Side-chain swaps in a minibinder against a YopX family protein

Target, a YopX family protein from Bacillales: MLTQYTGLKDKYGVEIYESDIALDPNKNIKGVICYDCHQARYKFVPLSLYHSNAGDGGWSGFELNVNRRLPEVIGNIYQNPDLLEEAR

Starting binder, 89 residues: SNEKIIDIFVNIFVPVFSILMALPPSEALLAQKLLVIADKIMKIAFKLLKSKKDRKKLIEKMIKKYKKESKDPEDIEMVEEFIRSYENQ

Backbone model:
Amino acid sequence: MLTQYTGLKDKYGVEIYESDIALDPNKNIKGVICYDCHQARYKFVPLSLYHSNAGDGGWSGFELNVNRRLPEVIGNIYQNPDLLEEAR
Amino acid sequence: SNEKIIDIFVNIFVPVFSILMALPPSEALLAQKLLVIADKIMKIAFKLLKSKKDRKKLIEKMIKKYKKESKDPEDIEMVEEFIRSYENQ
Repeated sequence: MLTQYTGLKDKYGVEIYESDIALDPNKNIKGVICYDCHQARYKFVPLSLYHSNAGDGGWSGFELNVNRRLPEVIGNIYQNPDLLEEAR
Repeated sequence: SNEKIIDIFVNIFVPVFSILMALPPSEALLAQKLLVIADKIMKIAFKLLKSKKDRKKLIEKMIKKYKKESKDPEDIEMVEEFIRSYENQ
């Protein structure tokens, strides 16, 4: 299982990788770290958009490190699939 | 006309997104629902606005209106990048 390092660390010094599950503490929203092939950047993709997007390599979401706010890594989609569950 | 369509969607999208960005952490479920609604607004607008020129005009007007009306400048850059993510769809 090979995931790409984003080059960024969360506020606790945890390296952020593609396919990590992270928490935005300001909105208390979970999301997945995705690479957007159309814009060539890593994004925080809220779970509701992660589930609703049928990917062609593009993701609706928020570019990482915008306004110096980074989400907190809480797991990844391979080791923590239960974290992908959300209230509807 | 396409200009009227653009203005309608700008005036729907920006308030929805402004409410979304103002929600506290206790309203995480509502924030996620408003994100889906915002995504649908953009996708419906793109079905009606077929040229790249009209789509770019929609995006730039949305960003301009959000910047003008936002009470929290910390969110502007994040919102701008979210809206621009639709340019290549």

The site combined strands, loops and a short helix of the target. Binder helix 2 lay against the target's Ile29, Pro46, Ser48 and Leu49, while helix 4 reached its Ser60, Gly61, Phe62 and Arg69. Helix 1 and the following loop met the target's Lys27. Every structure and effect here came from computational prediction, not measurement. Swaps always refer to binder residues.

In predicted binding, Lys43→Ser was neither a gain nor a loss relative to the running best, then the starting design. This helix 2 lysine had only grazed the target's Asn53, and serine made no lasting contact, so little seemed to be at stake. Lysine stayed.

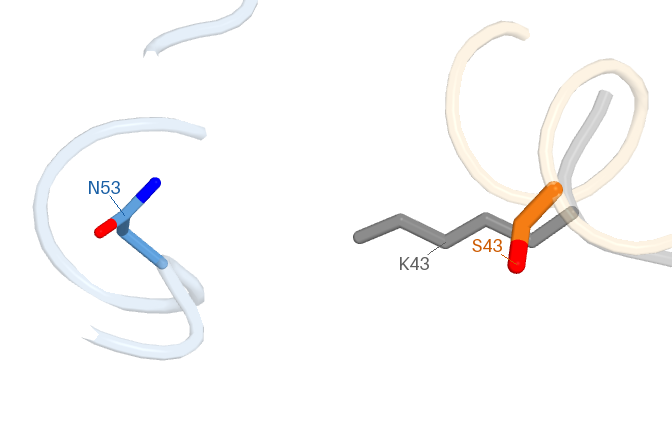
Lys43→Ser near the target's Asn53, with the old side chain gray, the new one orange and target residues blue. Only one of the repeated predictions is pictured each time, with dashes for its possible hydrogen bonds; the text counts only contacts that most of the models share.

Benchmarked against the running best, Leu29→Glu + Val79→Ala ranked higher for predicted binding, and both swaps were carried forward. Leu29 in helix 2 had rested on the target's Ala87, but neither glutamate there nor either residue at position 79 in helix 4 held a steady contact. Elsewhere, binder Met21, Ala31 and Glu74 gained contacts with the target's Lys27, Ile29 and Asn26, respectively. The benefit may have been indirect, and neither swap could be credited alone.

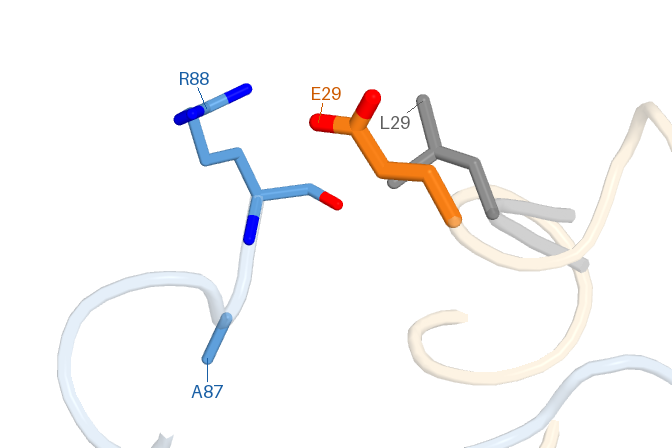
Leu29→Glu beside the target's Ala87 and Arg88.

Given Phe17→Ile + Met21→Arg, the mutant was expected to roughly equal the running best in binding. In helix 1, isoleucine lost the ring's contact with the target's Phe62. Arginine kept the backbone hydrogen bond to the target's Lys27 but brought positive charges together. New contacts, including binder Pro25 against that lysine, may have compensated. Neither swap was kept.

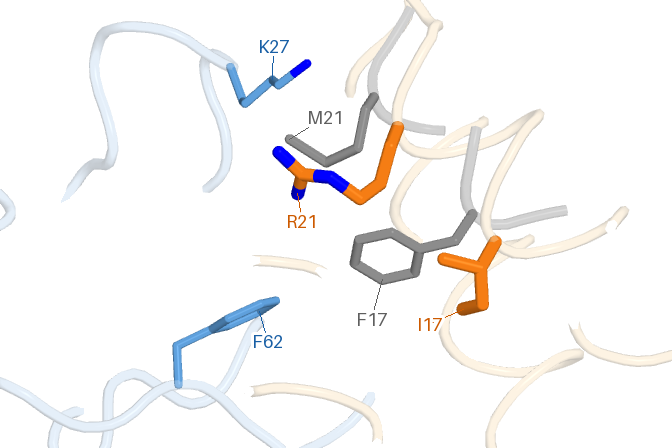
Phe17→Ile and Met21→Arg with the target's Lys27 and Phe62.

Modelled with the target, Ala38→Leu was seemingly a stronger binder and became the running best. Neither side chain at this helix 2 position steadily touched the target, and nearby contacts were both gained and lost, leaving the result unexplained. Leucine might have filled space within the binder and adjusted how its helices sat.

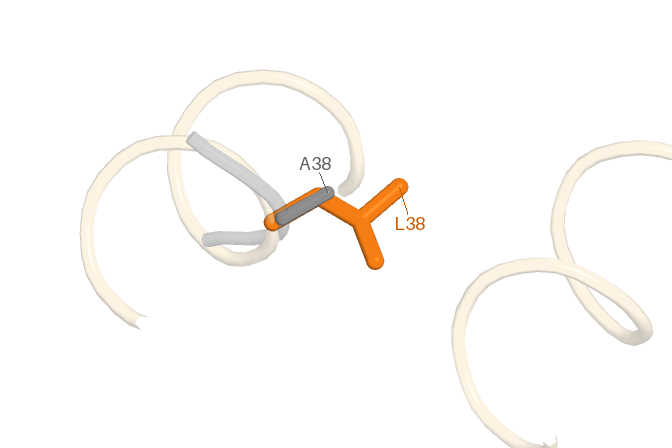
Ala38→Leu, with no target residue close enough to be drawn.

For predicted binding, Glu81→Arg was about level with the running best and was not kept. The helix 4 glutamate had lain against the target's Phe62 and Glu63, hydrogen-bonded to Asn65 and formed a salt bridge with Arg68. Arginine gave up the bridge but retained the other contacts and added hydrogen bonds to the backbone of the target's Glu63 and Arg69. A long polar side chain of either charge apparently fitted.

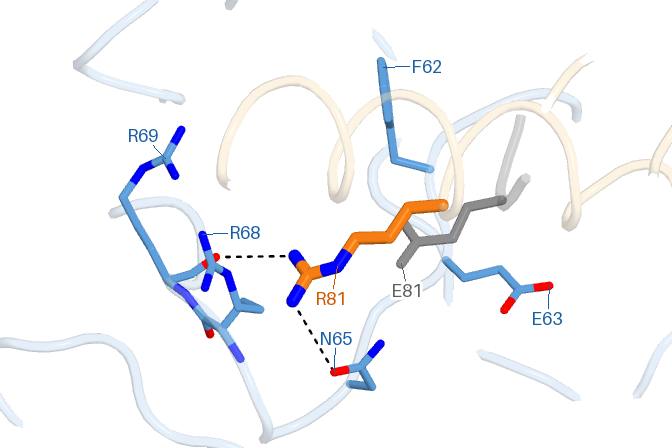
Glu81→Arg among the target's Phe62, Glu63, Asn65, Arg68 and Arg69.

Leu20→Lys + Phe82→Met ranked far below the running best for predicted binding and was discarded. Leu20 in helix 1 had only brushed the target's Lys27, whereas Phe82 in helix 4 had covered its Leu49, Gly61 and Phe62. The mutant could not be placed reliably, so its contacts were unknown. Losing the ring was a plausible cause, though the added charge could also have mattered.

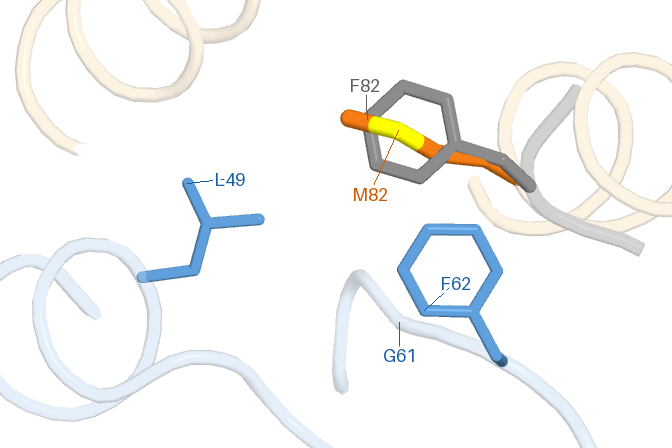
Phe82→Met with the target's Leu49, Gly61 and Phe62.

With Phe82→Asn alone, the mutant was expected to fall short of the running best in binding, and it was dropped. Asparagine still reached the target's Phe62 but lost Leu49 and Gly61, and binder Met78 also came away from Phe62. This suggested that the largely nonpolar patch needed a broad hydrophobic face, which a small amide could not supply.

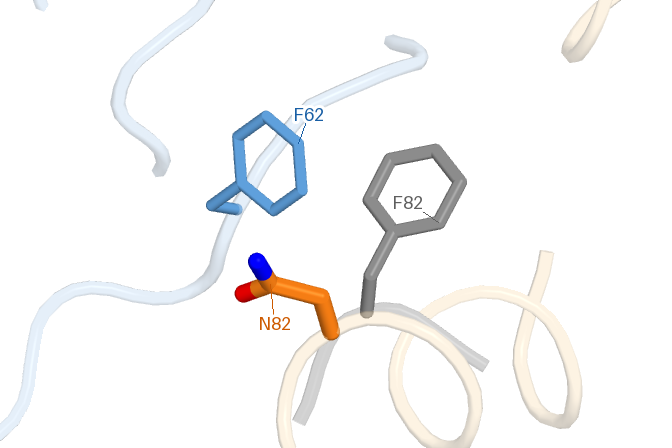
Phe82→Asn near the target's Phe62, with the old binder laid onto the new pose.

The Phe17→Met + Phe82→Ser mutant appeared a much weaker binder in the model and was set aside. Position 17 lost only a marginal contact with the target's Phe62. Serine at 82, like asparagine, kept that residue but left the target's Leu49 and Gly61. This fitted a need for the ring at 82, although the methionine's share was unknown.

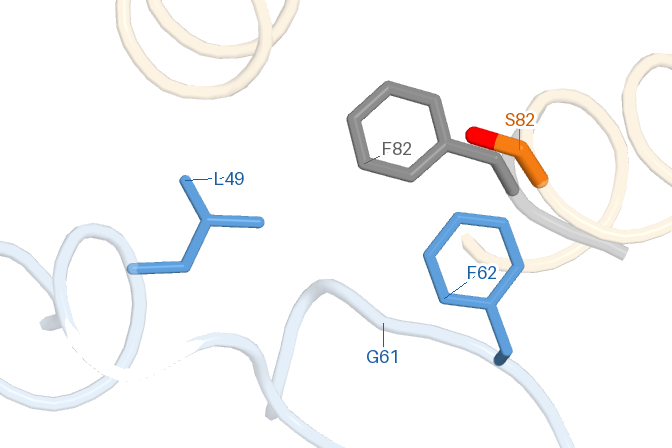
Phe82→Ser with the target's Leu49, Gly61 and Phe62.

In terms of predicted binding, Leu35→Val + Glu74→Arg was a large step backward and was not retained. Leu35 in helix 2 had spanned the target's Pro46, Leu49 and Phe62, and the shorter valine no longer reached Phe62. Arginine in helix 4 lost the glutamate's contacts with the target's Asn26 and Arg68, perhaps through repulsion from that basic region. Binder Glu81 also traded its salt bridge with the target's Arg68 for one with Arg41. Either swap could have been costly.

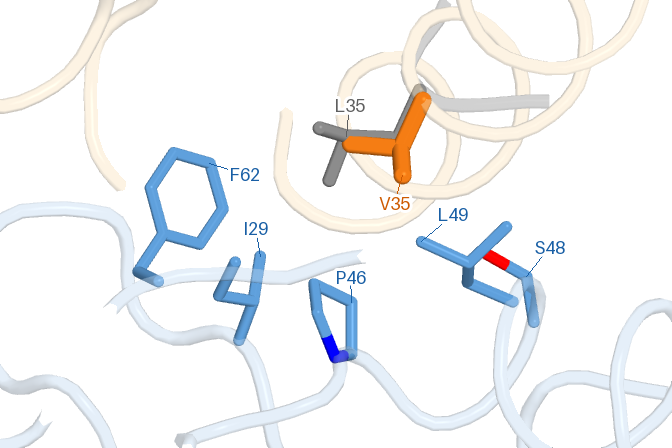
Leu35→Val among the target's Ile29, Pro46, Ser48, Leu49 and Phe62.

Against the running best, Leu35→Tyr + Met78→Tyr ranked lower for predicted binding and was dropped. Tyrosine at 35 touched the same target residues as leucine. At 78, in helix 4, it kept the target's Phe62 but lost Arg68, and binder Leu23 and Glu74 lost hydrogen bonds. The rigid rings may have crowded a space better suited to aliphatic chains.

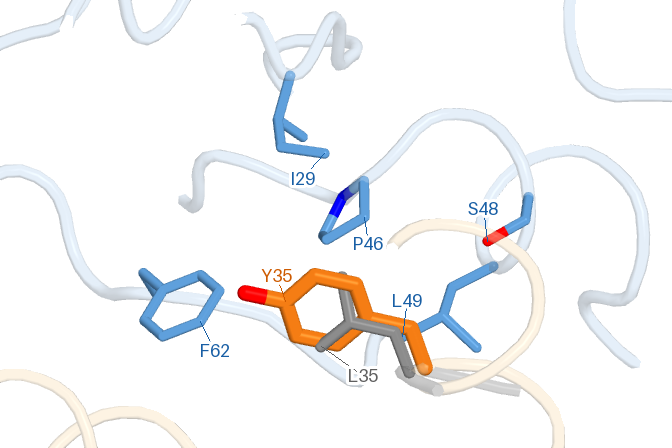
Leu35→Tyr among the target's Ile29, Pro46, Ser48, Leu49 and Phe62.

Given Gln32→Asn + Glu81→Trp, binding was expected to fall below that of the running best, which stayed. From helix 2, Gln32 had hydrogen-bonded to the target's Ser48 and the backbone of Lys30. Asparagine, one carbon shorter, lost these bonds and only skimmed the surface. Tryptophan still lay against the target's Phe62 and Glu63 but lost the polar links to Asn65 and Arg68. Both losses could have contributed.

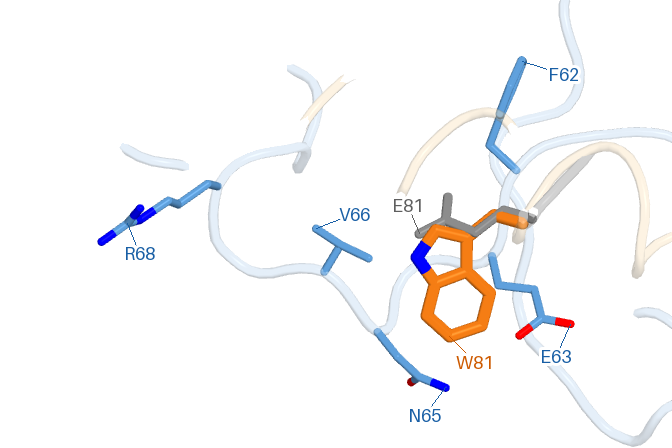
Glu81→Trp beside the target's Phe62, Glu63, Asn65, Val66 and Arg68.

Once modelled, Glu77→Asp + Glu87→Leu looked like a weaker binder and was not kept. The shorter acid in helix 4 made only a glancing contact with the target's Arg68, which binder Met78 also left. Leucine in the terminal loop preserved the backbone hydrogen bond to the target's Gln39. These small differences did not show which swap was responsible.

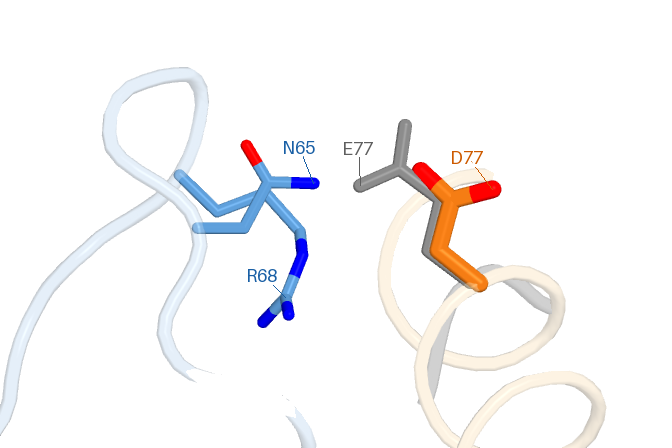
Glu77→Asp near the target's Asn65 and Arg68.

For predicted binding, Lys43→Glu + Glu81→Pro was a major loss relative to the running best and was discarded. Position 43 gave up only its faint contact with the target's Asn53. Proline lost the glutamate's contacts, leaving a backbone hydrogen bond to the target's Gln39. The binder shifted, and its Gln32 lost backbone-mediated bonds to the target's Lys30 and Ser48. Proline lacks the amide hydrogen a helix relies on, making it the likelier culprit, though it was not tested alone.

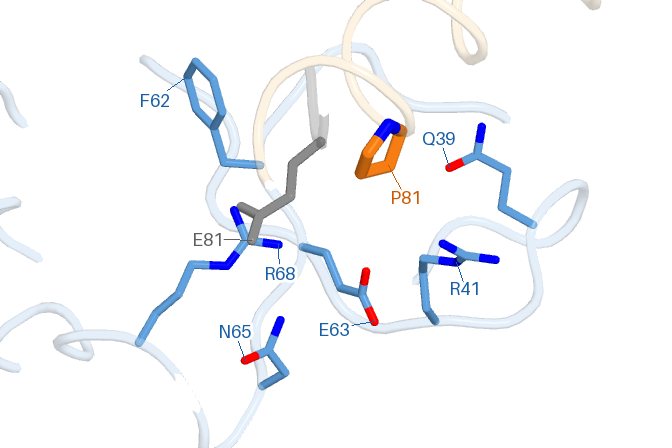
Glu81→Pro with the target's Gln39, Arg41, Phe62, Glu63, Asn65 and Arg68.

Compared with the running best, Asn88→Ser ranked about equally for predicted binding. Serine in the terminal loop settled against the target's His38 and Gln39, which asparagine had merely brushed. The closer fit apparently added little, and asparagine stayed.

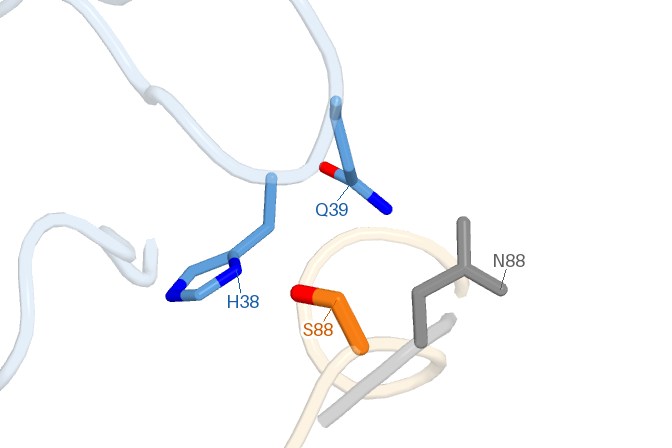
Asn88→Ser beside the target's His38 and Gln39.

With Gln32→Thr + Ser85→Thr, the mutant was expected to trail the running best in binding and was dropped. Threonine at 85, in helix 4, kept the hydrogen bond to the target's Gly61 backbone and added contacts with its Lys43, Trp59 and Ser60. Threonine at 32, however, lost the glutamine's hydrogen bonds, and binder Leu35 and Val36 lost contacts nearby. As with asparagine, insufficient reach at 32 was a likely explanation.

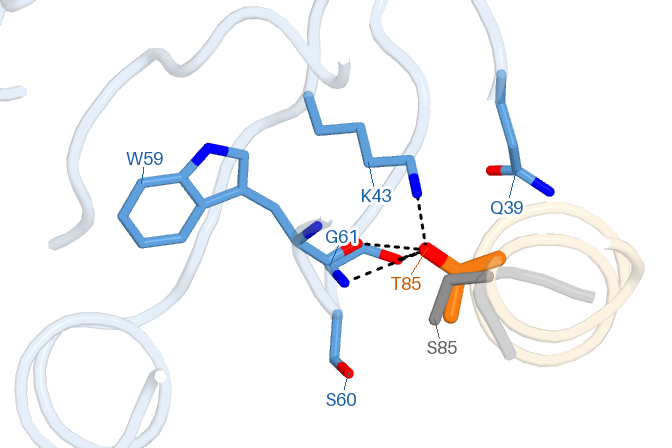
Ser85→Thr among the target's Gln39, Lys43, Trp59, Ser60 and Gly61.

In complex with the target, the Glu77→Asp + Gln89→Thr mutant was predicted to be a stronger binder, and both swaps were carried forward. Aspartate held the contact with the target's Arg68. The terminal threonine rested on the target's Gln39, whereas glutamine had only grazed Trp59 and Ser60. Binder Pro25 and Gln32 gained hydrogen bonds to the target's Asn28 and Leu47, respectively, while some other contacts lapsed. Aspartate had also appeared in a lower-ranked pair, so its effect could not be separated from its partner's.

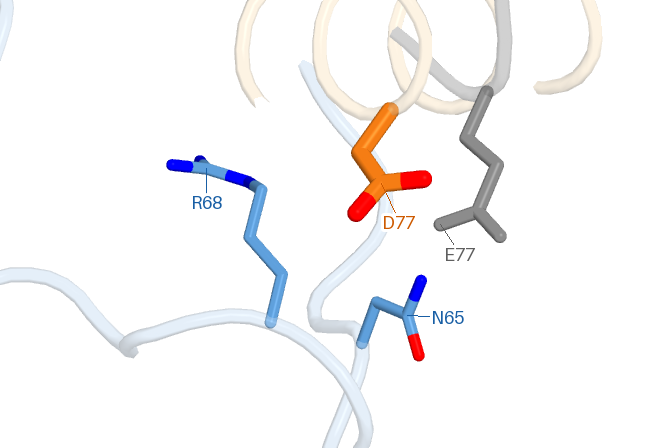
Glu77→Asp with the target's Asn65 and Arg68.

In predicted binding, Asp77→Ser neither gained nor lost appreciably against the new running best, and aspartate stayed. Serine remained against the target's Arg68 and added a hydrogen bond to Asn65, while binder Glu74 and Asp75 lost salt bridges. A negative charge at 77 therefore seemed dispensable.

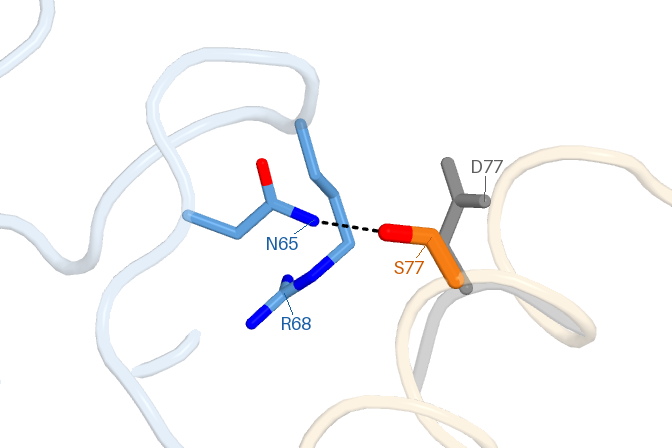
Asp77→Ser with the target's Asn65 and Arg68.

Set against the running best, Asp77→Tyr + Glu87→Asp ranked lower for predicted binding and was not kept. Tyrosine touched the same target residues as serine had, and aspartate kept the backbone bond to the target's Gln39. Elsewhere, binder Pro25 and Gln32 lost their recently gained hydrogen bonds, and binder Glu81 came close to the target's like-charged Glu63. Tyrosine's bulk may have nudged the interface, but both pairs that replaced Glu87 had also ranked lower.

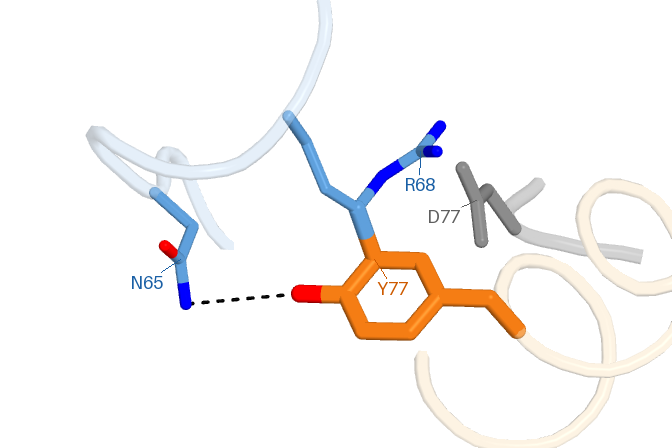
Asp77→Tyr with the target's Asn65 and Arg68.

The overall best carried Leu29→Glu + Ala38→Leu + Glu77→Asp + Val79→Ala + Gln89→Thr. It had a confidently modelled interface and ranked far above the start for predicted binding.

Final binder: SNEKIIDIFVNIFVPVFSILMALPPSEAELAQKLLVILDKIMKIAFKLLKSKKDRKKLIEKMIKKYKKESKDPEDIDMAEEFIRSYENT

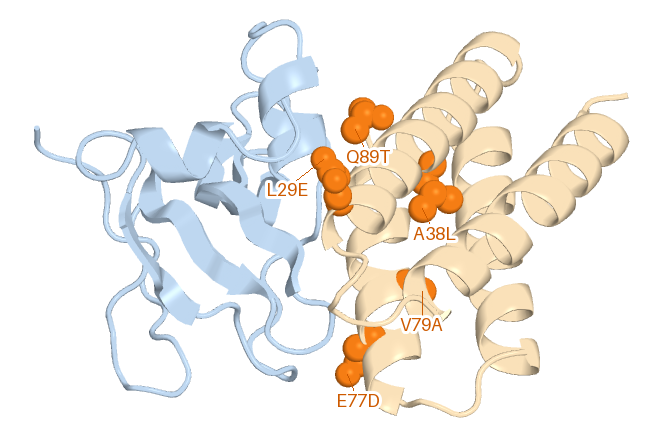
The whole final complex, with the target pale blue, the binder pale orange and side chains that differ from the start as orange spheres.

The predictions favored a hydrophobic center around the target's Phe62, supplied by binder Phe82, Leu35 and Met78. The clearest case was the aromatic ring at 82, where asparagine alone lowered the ranking. Evidence from paired swaps pointed to medium-sized aliphatic chains at 35 and 78, and to glutamine at 32, long enough to hydrogen-bond with the target's Ser48 and nearby backbone.

At the rim, the models accepted glutamate or arginine at binder position 81 and aspartate or serine at 77. Binder Glu74 and Asp75 complemented the target's Arg69 and Lys27 in the final complex, and the binder's tail lay against the target's Gln39. Gains came with swaps away from the center, including Leu38, which had no steady target contact. The predictions favored keeping that center intact and avoiding small polar residues at 82. Less certainly, they argued against shorter chains at 32 or 35, tyrosines at 35 and 78 together, arginine at 74, tryptophan or proline at 81, and replacing Glu87.